The surface this binder covers is mostly helical. It takes in the target's N-terminal helix, a helix near its C-terminus and parts of neighbouring helices and loops, with hydrophobic side chains lying among charged and polar ones. The target is an Apea-like HEPN domain-containing protein, possibly a single domain of it, and its partner is a 67-residue minibinder.

Target sequence: MLVLEEIYRTKKNEFSTAFNLRMQRSLSWWKKAIDFHDDIDMQFMTAWVALSALYAQSQTAEHTQQQTLQQFVQRMYQKDVDQRMAKIIWEKYPQSLEVLLINPYLYQSFWDWRNQKMTEAEWRADYEVEKQQIMQALHIHDSATILACLFNRLLTLQQQLLQGGTTYNSAINRKQLSHANTLLCALMPCFIQILLENLENVEWSQPFYPVMQMS

Starting binder: MSSSRAFNKPVILKLLEIYQGDDPFLKSLLKKGKSGGTLTKEEKKKALKIVKKKHPHENIPWWVLED

A model of the two together, with the target as the first chain:
Amino acid sequence: MLVLEEIYRTKKNEFSTAFNLRMQRSLSWWKKAIDFHDDIDMQFMTAWVALSALYAQSQTAEHTQQQTLQQFVQRMYQKDVDQRMAKIIWEKYPQSLEVLLINPYLYQSFWDWRNQKMTEAEWRADYEVEKQQIMQALHIHDSATILACLFNRLLTLQQQLLQGGTTYNSAINRKQLSHANTLLCALMPCFIQILLENLENVEWSQPFYPVMQMS
Amino acid sequence: MSSSRAFNKPVILKLLEIYQGDDPFLKSLLKKGKSGGTLTKEEKKKALKIVKKKHPHENIPWWVLED
Repeated sequence: MLVLEEIYRTKKNEFSTAFNLRMQRSLSWWKKAIDFHDDIDMQFMTAWVALSALYAQSQTAEHTQQQTLQQFVQRMYQKDVDQRMAKIIWEKYPQSLEVLLINPYLYQSFWDWRNQKMTEAEWRADYEVEKQQIMQALHIHDSATILACLFNRLLTLQQQLLQGGTTYNSAINRKQLSHANTLLCALMPCFIQILLENLENVEWSQPFYPVMQMS
Repeated sequence: MSSSRAFNKPVILKLLEIYQGDDPFLKSLLKKGKSGGTLTKEEKKKALKIVKKKHPHENIPWWVLED
């Protein structure tokens, strides 16, 4: 982790105020996430805070957290000229990918059914449609579709943790959280480096929470 | 097209600066790179193995091996 932070520091003056604010926040939390290598609950949560610093925007009634995250991931994939993201999901951690993609408890519509927002028939139909889409994307190695599905799963898991839906160190989610953490922690330095490589071509909004003591 | 390969050389040199410690191979490789020499893929692989053995919990970008 120190390597990318040191690279950032040498290029800091080349970046906009908005980019510097987001990158400094992300690097600080990512550095902390690395320290939690033996605590997957804390590592996943702190790594997600680091990710959020990079992509989070003002939410409106028309802009969901899911849509904003998906746009960010697609932008990173498009700028990933060396296809590092594809190597992560297909070559480095294909078993982690499979575990997360087939787990029905990481489908948001399963929880929508359990909370009476959706009928069982609606949830099962949604699940089957997405399952077929995933099976086709796996067969043809459609990285963009797989990454989109993966981050939908990661978002559902993060929301469960953030909303207090499990206990700390819960025995019931160790497998899926371990695999999710592995993939997120592999992708974070990839996102950071893509951003540092492509500054001139990246448009940045101000974070929703700017520094208020900058009178 | 992005210049990701050009970015990788500064990353490998910074990695050596941080993690070289007292290792004579890492020190010599850093001197070679700072003097304008080209680091071979095999030299980078050896360096990364040494660093990972001493610092198994560090998050080190594997793609620094790529030319």

The binder meets this surface with its first helix, its fourth helix and the loop leading into the fourth. Every structure and binding outcome here is a computational prediction, with no assay behind it. Each trial changes the best design so far, called the parent sequence, and is compared with it.

## Trial 1: N59K

Is N59K predicted to improve or worsen binding? It worsens it, so the parent sequence stays. The binder's loop residue Asn59 rests against the target's Trp30 and Ile34, while the lysine variant has no reliably modelled position on the target. A charge may be unwelcome beside those hydrophobic side chains.

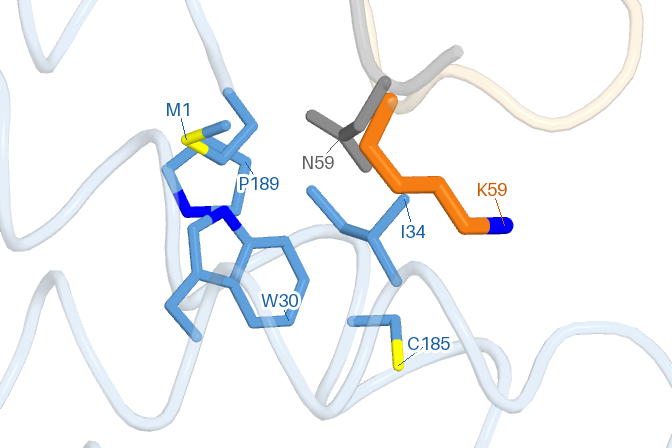
N59K near target Trp30 and Ile34, with the old side chain in gray, the new one in orange and target residues in blue. In every panel, a dashed line is a polar contact in that particular model; the text counts only contacts that most of the models share.

## Trial 2: I18W/E66L

Would I18W/E66L make the complex more or less stable? Less stable, by prediction. In the parent sequence, Ile18 in helix 1 touches target Val3, and Glu66 in helix 4 forms a salt bridge with target Lys87 despite the like charge of target Asp82 nearby. The variant's placement is uncertain. Tryptophan's bulk or the loss of glutamate's charge could be responsible.

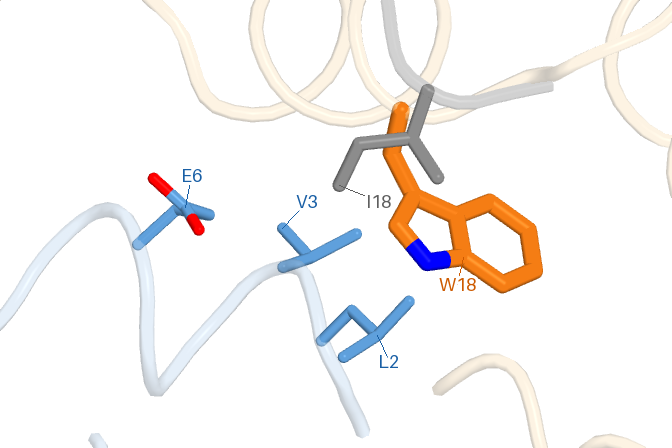
I18W laid onto the parent sequence's pose, near target Leu2, Val3 and Glu6.

## Trial 3: P10L/N59Q

Does P10L/N59Q give the target a stronger partner? Yes, a stronger predicted partner, which becomes the parent sequence. Binder Pro10 only grazes target Ile7, whereas Leu10 packs against it. Binder Gln59 keeps the contact with target Ile34 but lets go of Trp30. Replacing proline may also steady helix 1, though neither change can be credited separately.

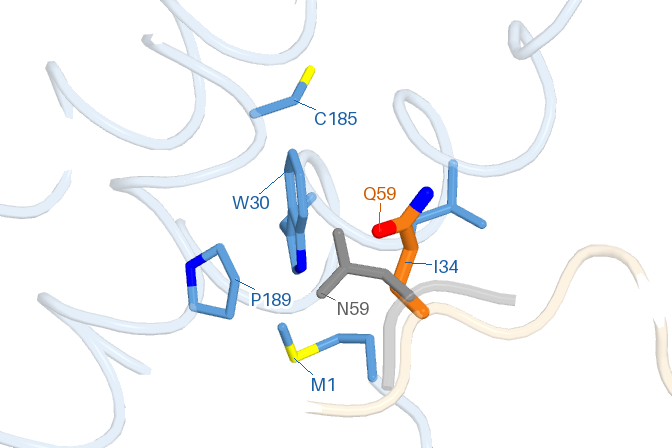
N59Q with target residues including Trp30 and Ile34.

## Trial 4: K14Y

For binding, is K14Y an improvement or a regression? A large predicted regression. Lys14 in the binder's first helix lies across target Val3, Glu6 and Ile7, and the tyrosine variant cannot be placed with confidence. A slender carbon chain with a positive tip plausibly suits this partly hydrophobic, partly acidic patch better than a ring does.

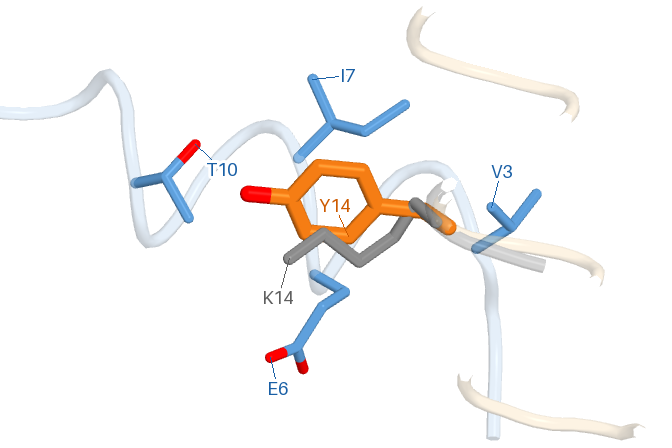
K14Y beside target Val3, Glu6, Ile7 and Thr10.

## Trial 5: R5Y/N8G

With R5Y/N8G in the binder, does the complex gain or lose stability? It is expected to lose a great deal. Binder Arg5 has no lasting target contact, but Asn8 hydrogen-bonds to target Arg84 and Gln193. No dependable arrangement emerges for the variant. Glycine removes the amide side chain and may loosen helix 1, although the tyrosine could contribute too.

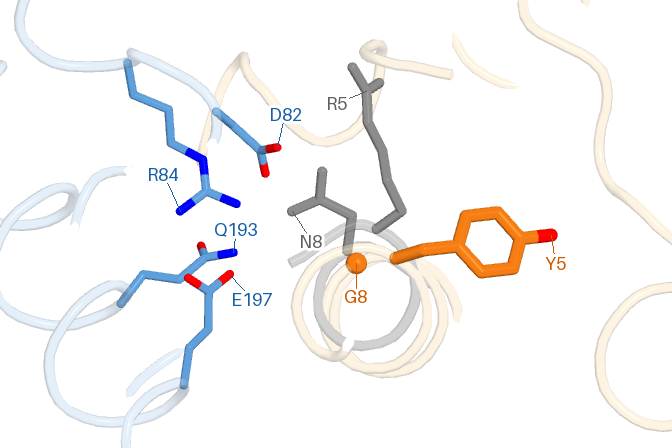
R5Y/N8G with target Asp82, Arg84, Gln193 and Glu197.

## Trial 6: Q59E/W63Y

Is the Q59E/W63Y variant a stronger partner than the parent sequence? No, it is predicted to be weaker. In the binder's fourth helix, Tyr63 keeps tryptophan's packing against target Arg84, Pro189, Cys190 and Gln193 and its hydrogen bond to Gln193, adding another to the Pro189 backbone. Binder Glu59 touches target Trp30 as well as Ile34.

Elsewhere, binder Asn8 gains a hydrogen bond to target Asp82, binder Pro61 reaches target Val3, and binder Trp62 leaves target Lys87. A charge beside hydrophobic residues, or the smaller ring, may outweigh the gains.

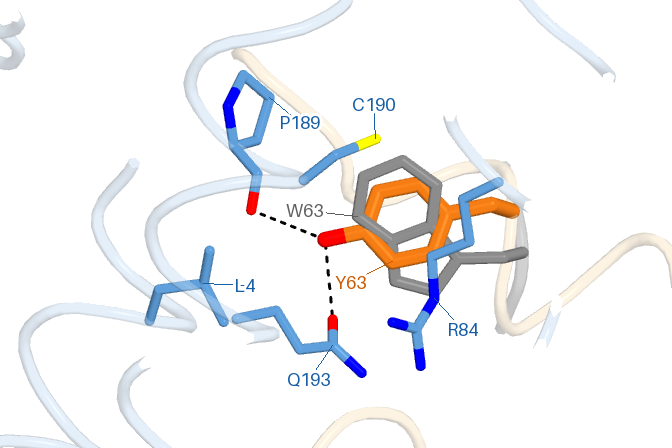
W63Y among target Arg84, Pro189, Cys190 and Gln193.

## Trial 7: F7M/E58A

Does F7M/E58A move binding forward or back? Forward, by prediction, and both changes are kept. In the binder's first helix, Met7 meets the same target residues as Phe7: Ile7, Lys11, Gln193, Leu196 and Glu197. The binder's loop residue Glu58 brushes target Met1 and Leu2, while Ala58 makes no consistent contact.

Binder Leu10 and Ile18 also lose touch with target Ile7 and Glu6, respectively. Flexible methionine may fit more comfortably, but the contacts do not explain the gain or tell us which change supplies it.

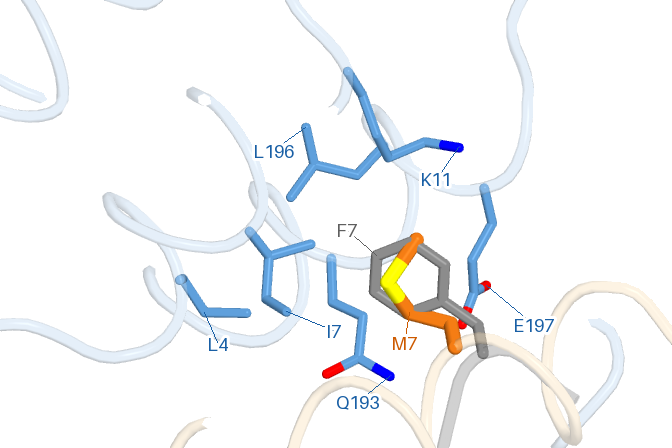
F7M among target Ile7, Lys11, Gln193, Leu196 and Glu197.

## Trial 8: M7H

If M7H goes into the binder, is the complex more or less stable? Far less stable, as computed, with no trustworthy bound arrangement. Binder Met7 lies against target Ile7 and Leu196 and their polar neighbours. Histidine is probably too polar to take over that hydrophobic packing.

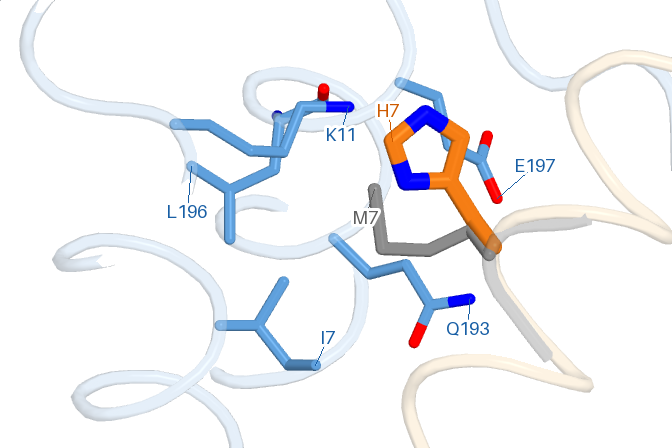
M7H with target Ile7, Lys11, Gln193, Leu196 and Glu197.

## Trial 9: K14E/H57Y

Does the target get a stronger partner from K14E/H57Y? No, a much weaker one is predicted, and its placement is unresolved. Glutamate at binder position 14 would bring a negative charge near target Glu6. The binder also gives up His57, a loop residue that packs against and hydrogen-bonds to target His37. Either change could do the damage.

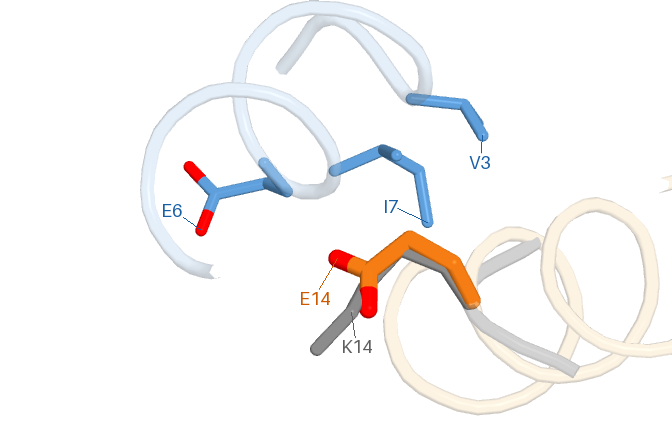
K14E laid onto the parent sequence's pose, beside target Val3, Glu6 and Ile7.

## Trial 10: M7R

Is M7R an improvement or a regression on the parent sequence? A severe regression in predicted binding. Methionine's packing gives way to a complex that cannot be modelled confidently. Target Glu197 might offer arginine a partner, but target Lys11, Ile7 and Leu196 probably make this a poor home for a positive charge.

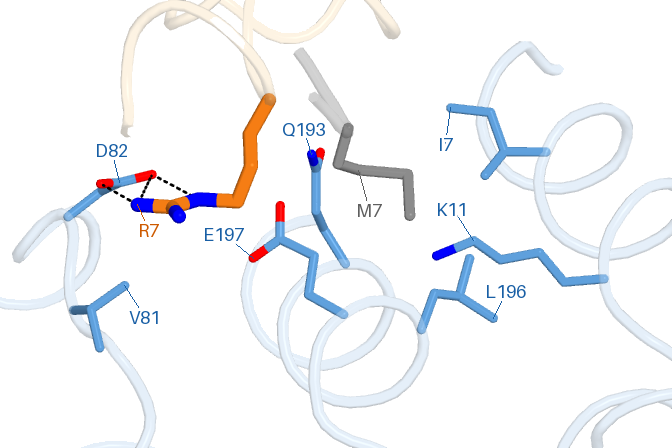
M7R with target residues including Ile7, Lys11, Leu196 and Glu197.

## Trial 11: L48F

Would L48F leave the complex more or less stable? More stable, by prediction, so this variant becomes the parent sequence. Position 48 is in the binder's third helix, where neither leucine nor phenylalanine keeps contact with the target. Binder Asn8 loses its hydrogen bond to target Arg84, and binder Gln59 leaves target Ile34. The interface contacts do not explain the gain, which might come from better packing within the binder.

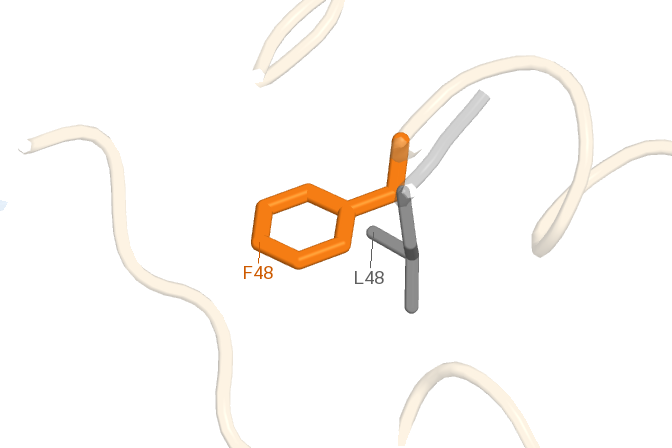
L48F, with no target residue close enough to be drawn.

## Trial 12: S4R/M7A

Does S4R/M7A make a stronger partner? No, a far weaker one is expected, with no clear position on the target. Binder Ser4 hydrogen-bonds to target Asp82, a geometry that the much longer arginine may not reproduce. Alanine is probably too short to fill the space of binder Met7. The two effects cannot be separated here.

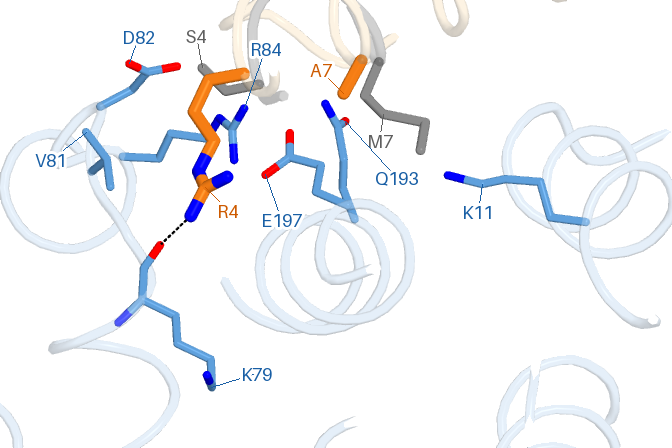
S4R/M7A with target residues including Lys11, Asp82, Gln193 and Glu197.

## Trial 13: K14R/Y19S

In binding terms, is K14R/Y19S a step up or down? A large predicted step down. Binder Arg14 retains lysine's contacts with target Val3, Glu6 and Ile7 and adds a salt bridge to Glu6. Binder position 19 only skims target Met1 with either side chain. Binder Leu15 and His55 now reach that methionine, and binder Gln59 regains target Ile34.

These added contacts leave the decline unexplained. Losing Tyr19 might unsettle the binder's own fold.

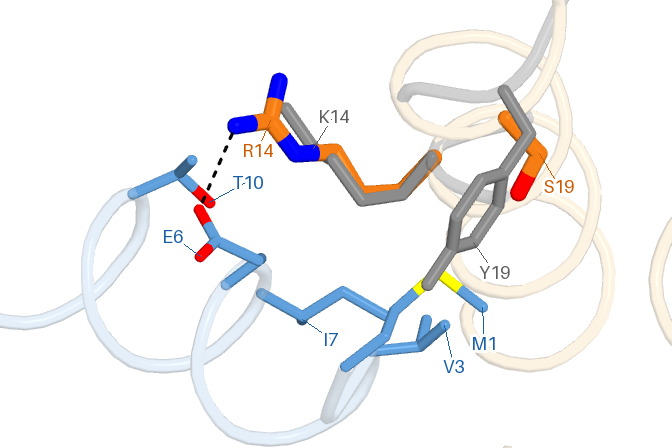
K14R/Y19S near target Met1, Val3, Glu6, Ile7 and Thr10.

## Trial 14: K14Y

In the current parent sequence, does K14Y stabilize or destabilize the complex? It is predicted to destabilize it greatly. This time binder Tyr14 can be placed, and it touches target Val3, Glu6 and Ile7 just as lysine does. Binder Leu10 and Gln59 regain target Ile7 and Ile34, respectively, and binder Glu66 forms a salt bridge with target Lys87. None of that accounts for the loss, which suggests that lysine's charge or flexibility matters.

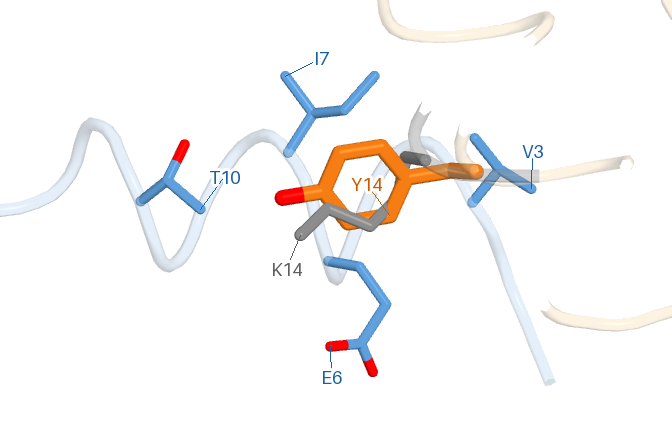
K14Y with target Val3, Glu6, Ile7 and Thr10.

## Trial 15: S3D/W63F

Would S3D/W63F give the target a stronger partner? No, a much weaker one, as modelled. Binder position 3 hardly reaches target Glu197 before or after, though aspartate brings a like charge. Binder Phe63 keeps tryptophan's packing partners but loses the hydrogen bond to target Gln193. That loss, the smaller ring or charge repulsion may outweigh new contacts from binder Gln59 to target Ile34 and binder Trp62 to target Ile88.

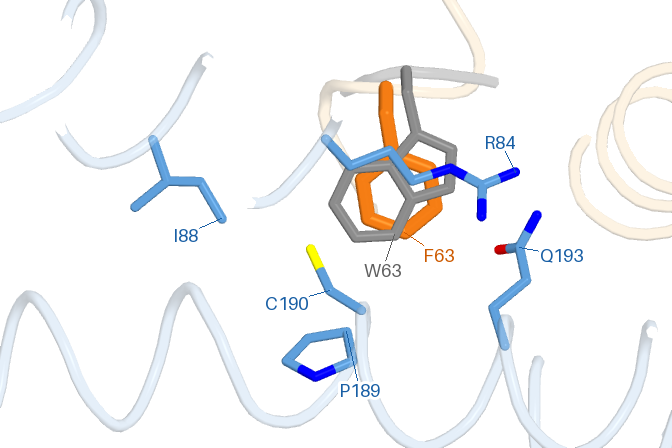
W63F among target Arg84, Ile88, Pro189, Cys190 and Gln193.

## Trial 16: K14M/I18L

Is K14M/I18L an improvement or a regression in binding? A predicted regression. Binder Met14 keeps lysine's neighbours, and Leu18 adds target Glu6 to isoleucine's contacts with target Met1 and Val3. Binder Tyr19 and Gln59 also settle against target Met1 and Ile34, respectively. The contacts offer no clear cause, though methionine lacks a positive tip to complement target Glu6.

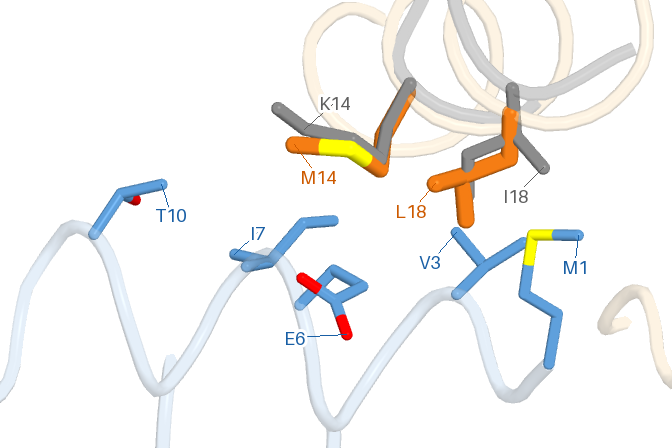
K14M/I18L near target Met1, Val3, Glu6, Ile7 and Thr10.

## What the predictions favor

The best design carries F7M/P10L/L48F/E58A/N59Q. It is predicted to bind far better than the starting binder, and its interface is modelled with confidence.

Final binder: MSSSRAMNKLVILKLLEIYQGDDPFLKSLLKKGKSGGTLTKEEKKKAFKIVKKKHPHAQIPWWVLED

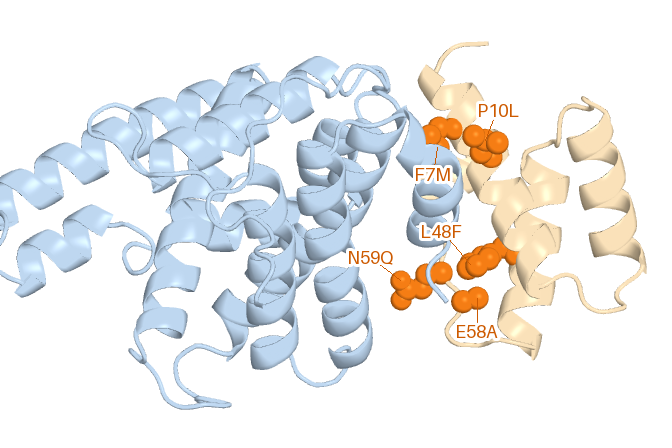
The whole final complex, with the target in pale blue, the binder in pale orange and side chains that differ from the start as orange spheres.

Along the binder's first helix, the predictions favor a sizeable hydrophobic residue at position 7, such as methionine, against target Ile7 and Leu196. They favor lysine at position 14, where every variant tried fares worse, although only tyrosine is tested alone. Binder Val11, Leu15 and Ile18 extend the hydrophobic face, while Ser4 and Asn8 hydrogen-bond to target Asp82 and Gln193, respectively.

At the binder's other end, the favored design keeps Trp63, combining a broad ring with a hydrogen bond to target Gln193. Binder His57 meets target His37, binder Trp62 lies against target Lys87 and Lys92, and binder Glu66 pairs with that same Lys92. Away from the interface, phenylalanine is preferred to leucine at binder position 48.

The predictions argue most directly against histidine or arginine at binder position 7, tyrosine at 14 and lysine at 59. Paired changes also cast doubt on alanine at 7, glycine at 8, glutamate at 14 and smaller rings at 63. They favor matching each side chain's size and polarity to its patch of the target over simply adding contacts.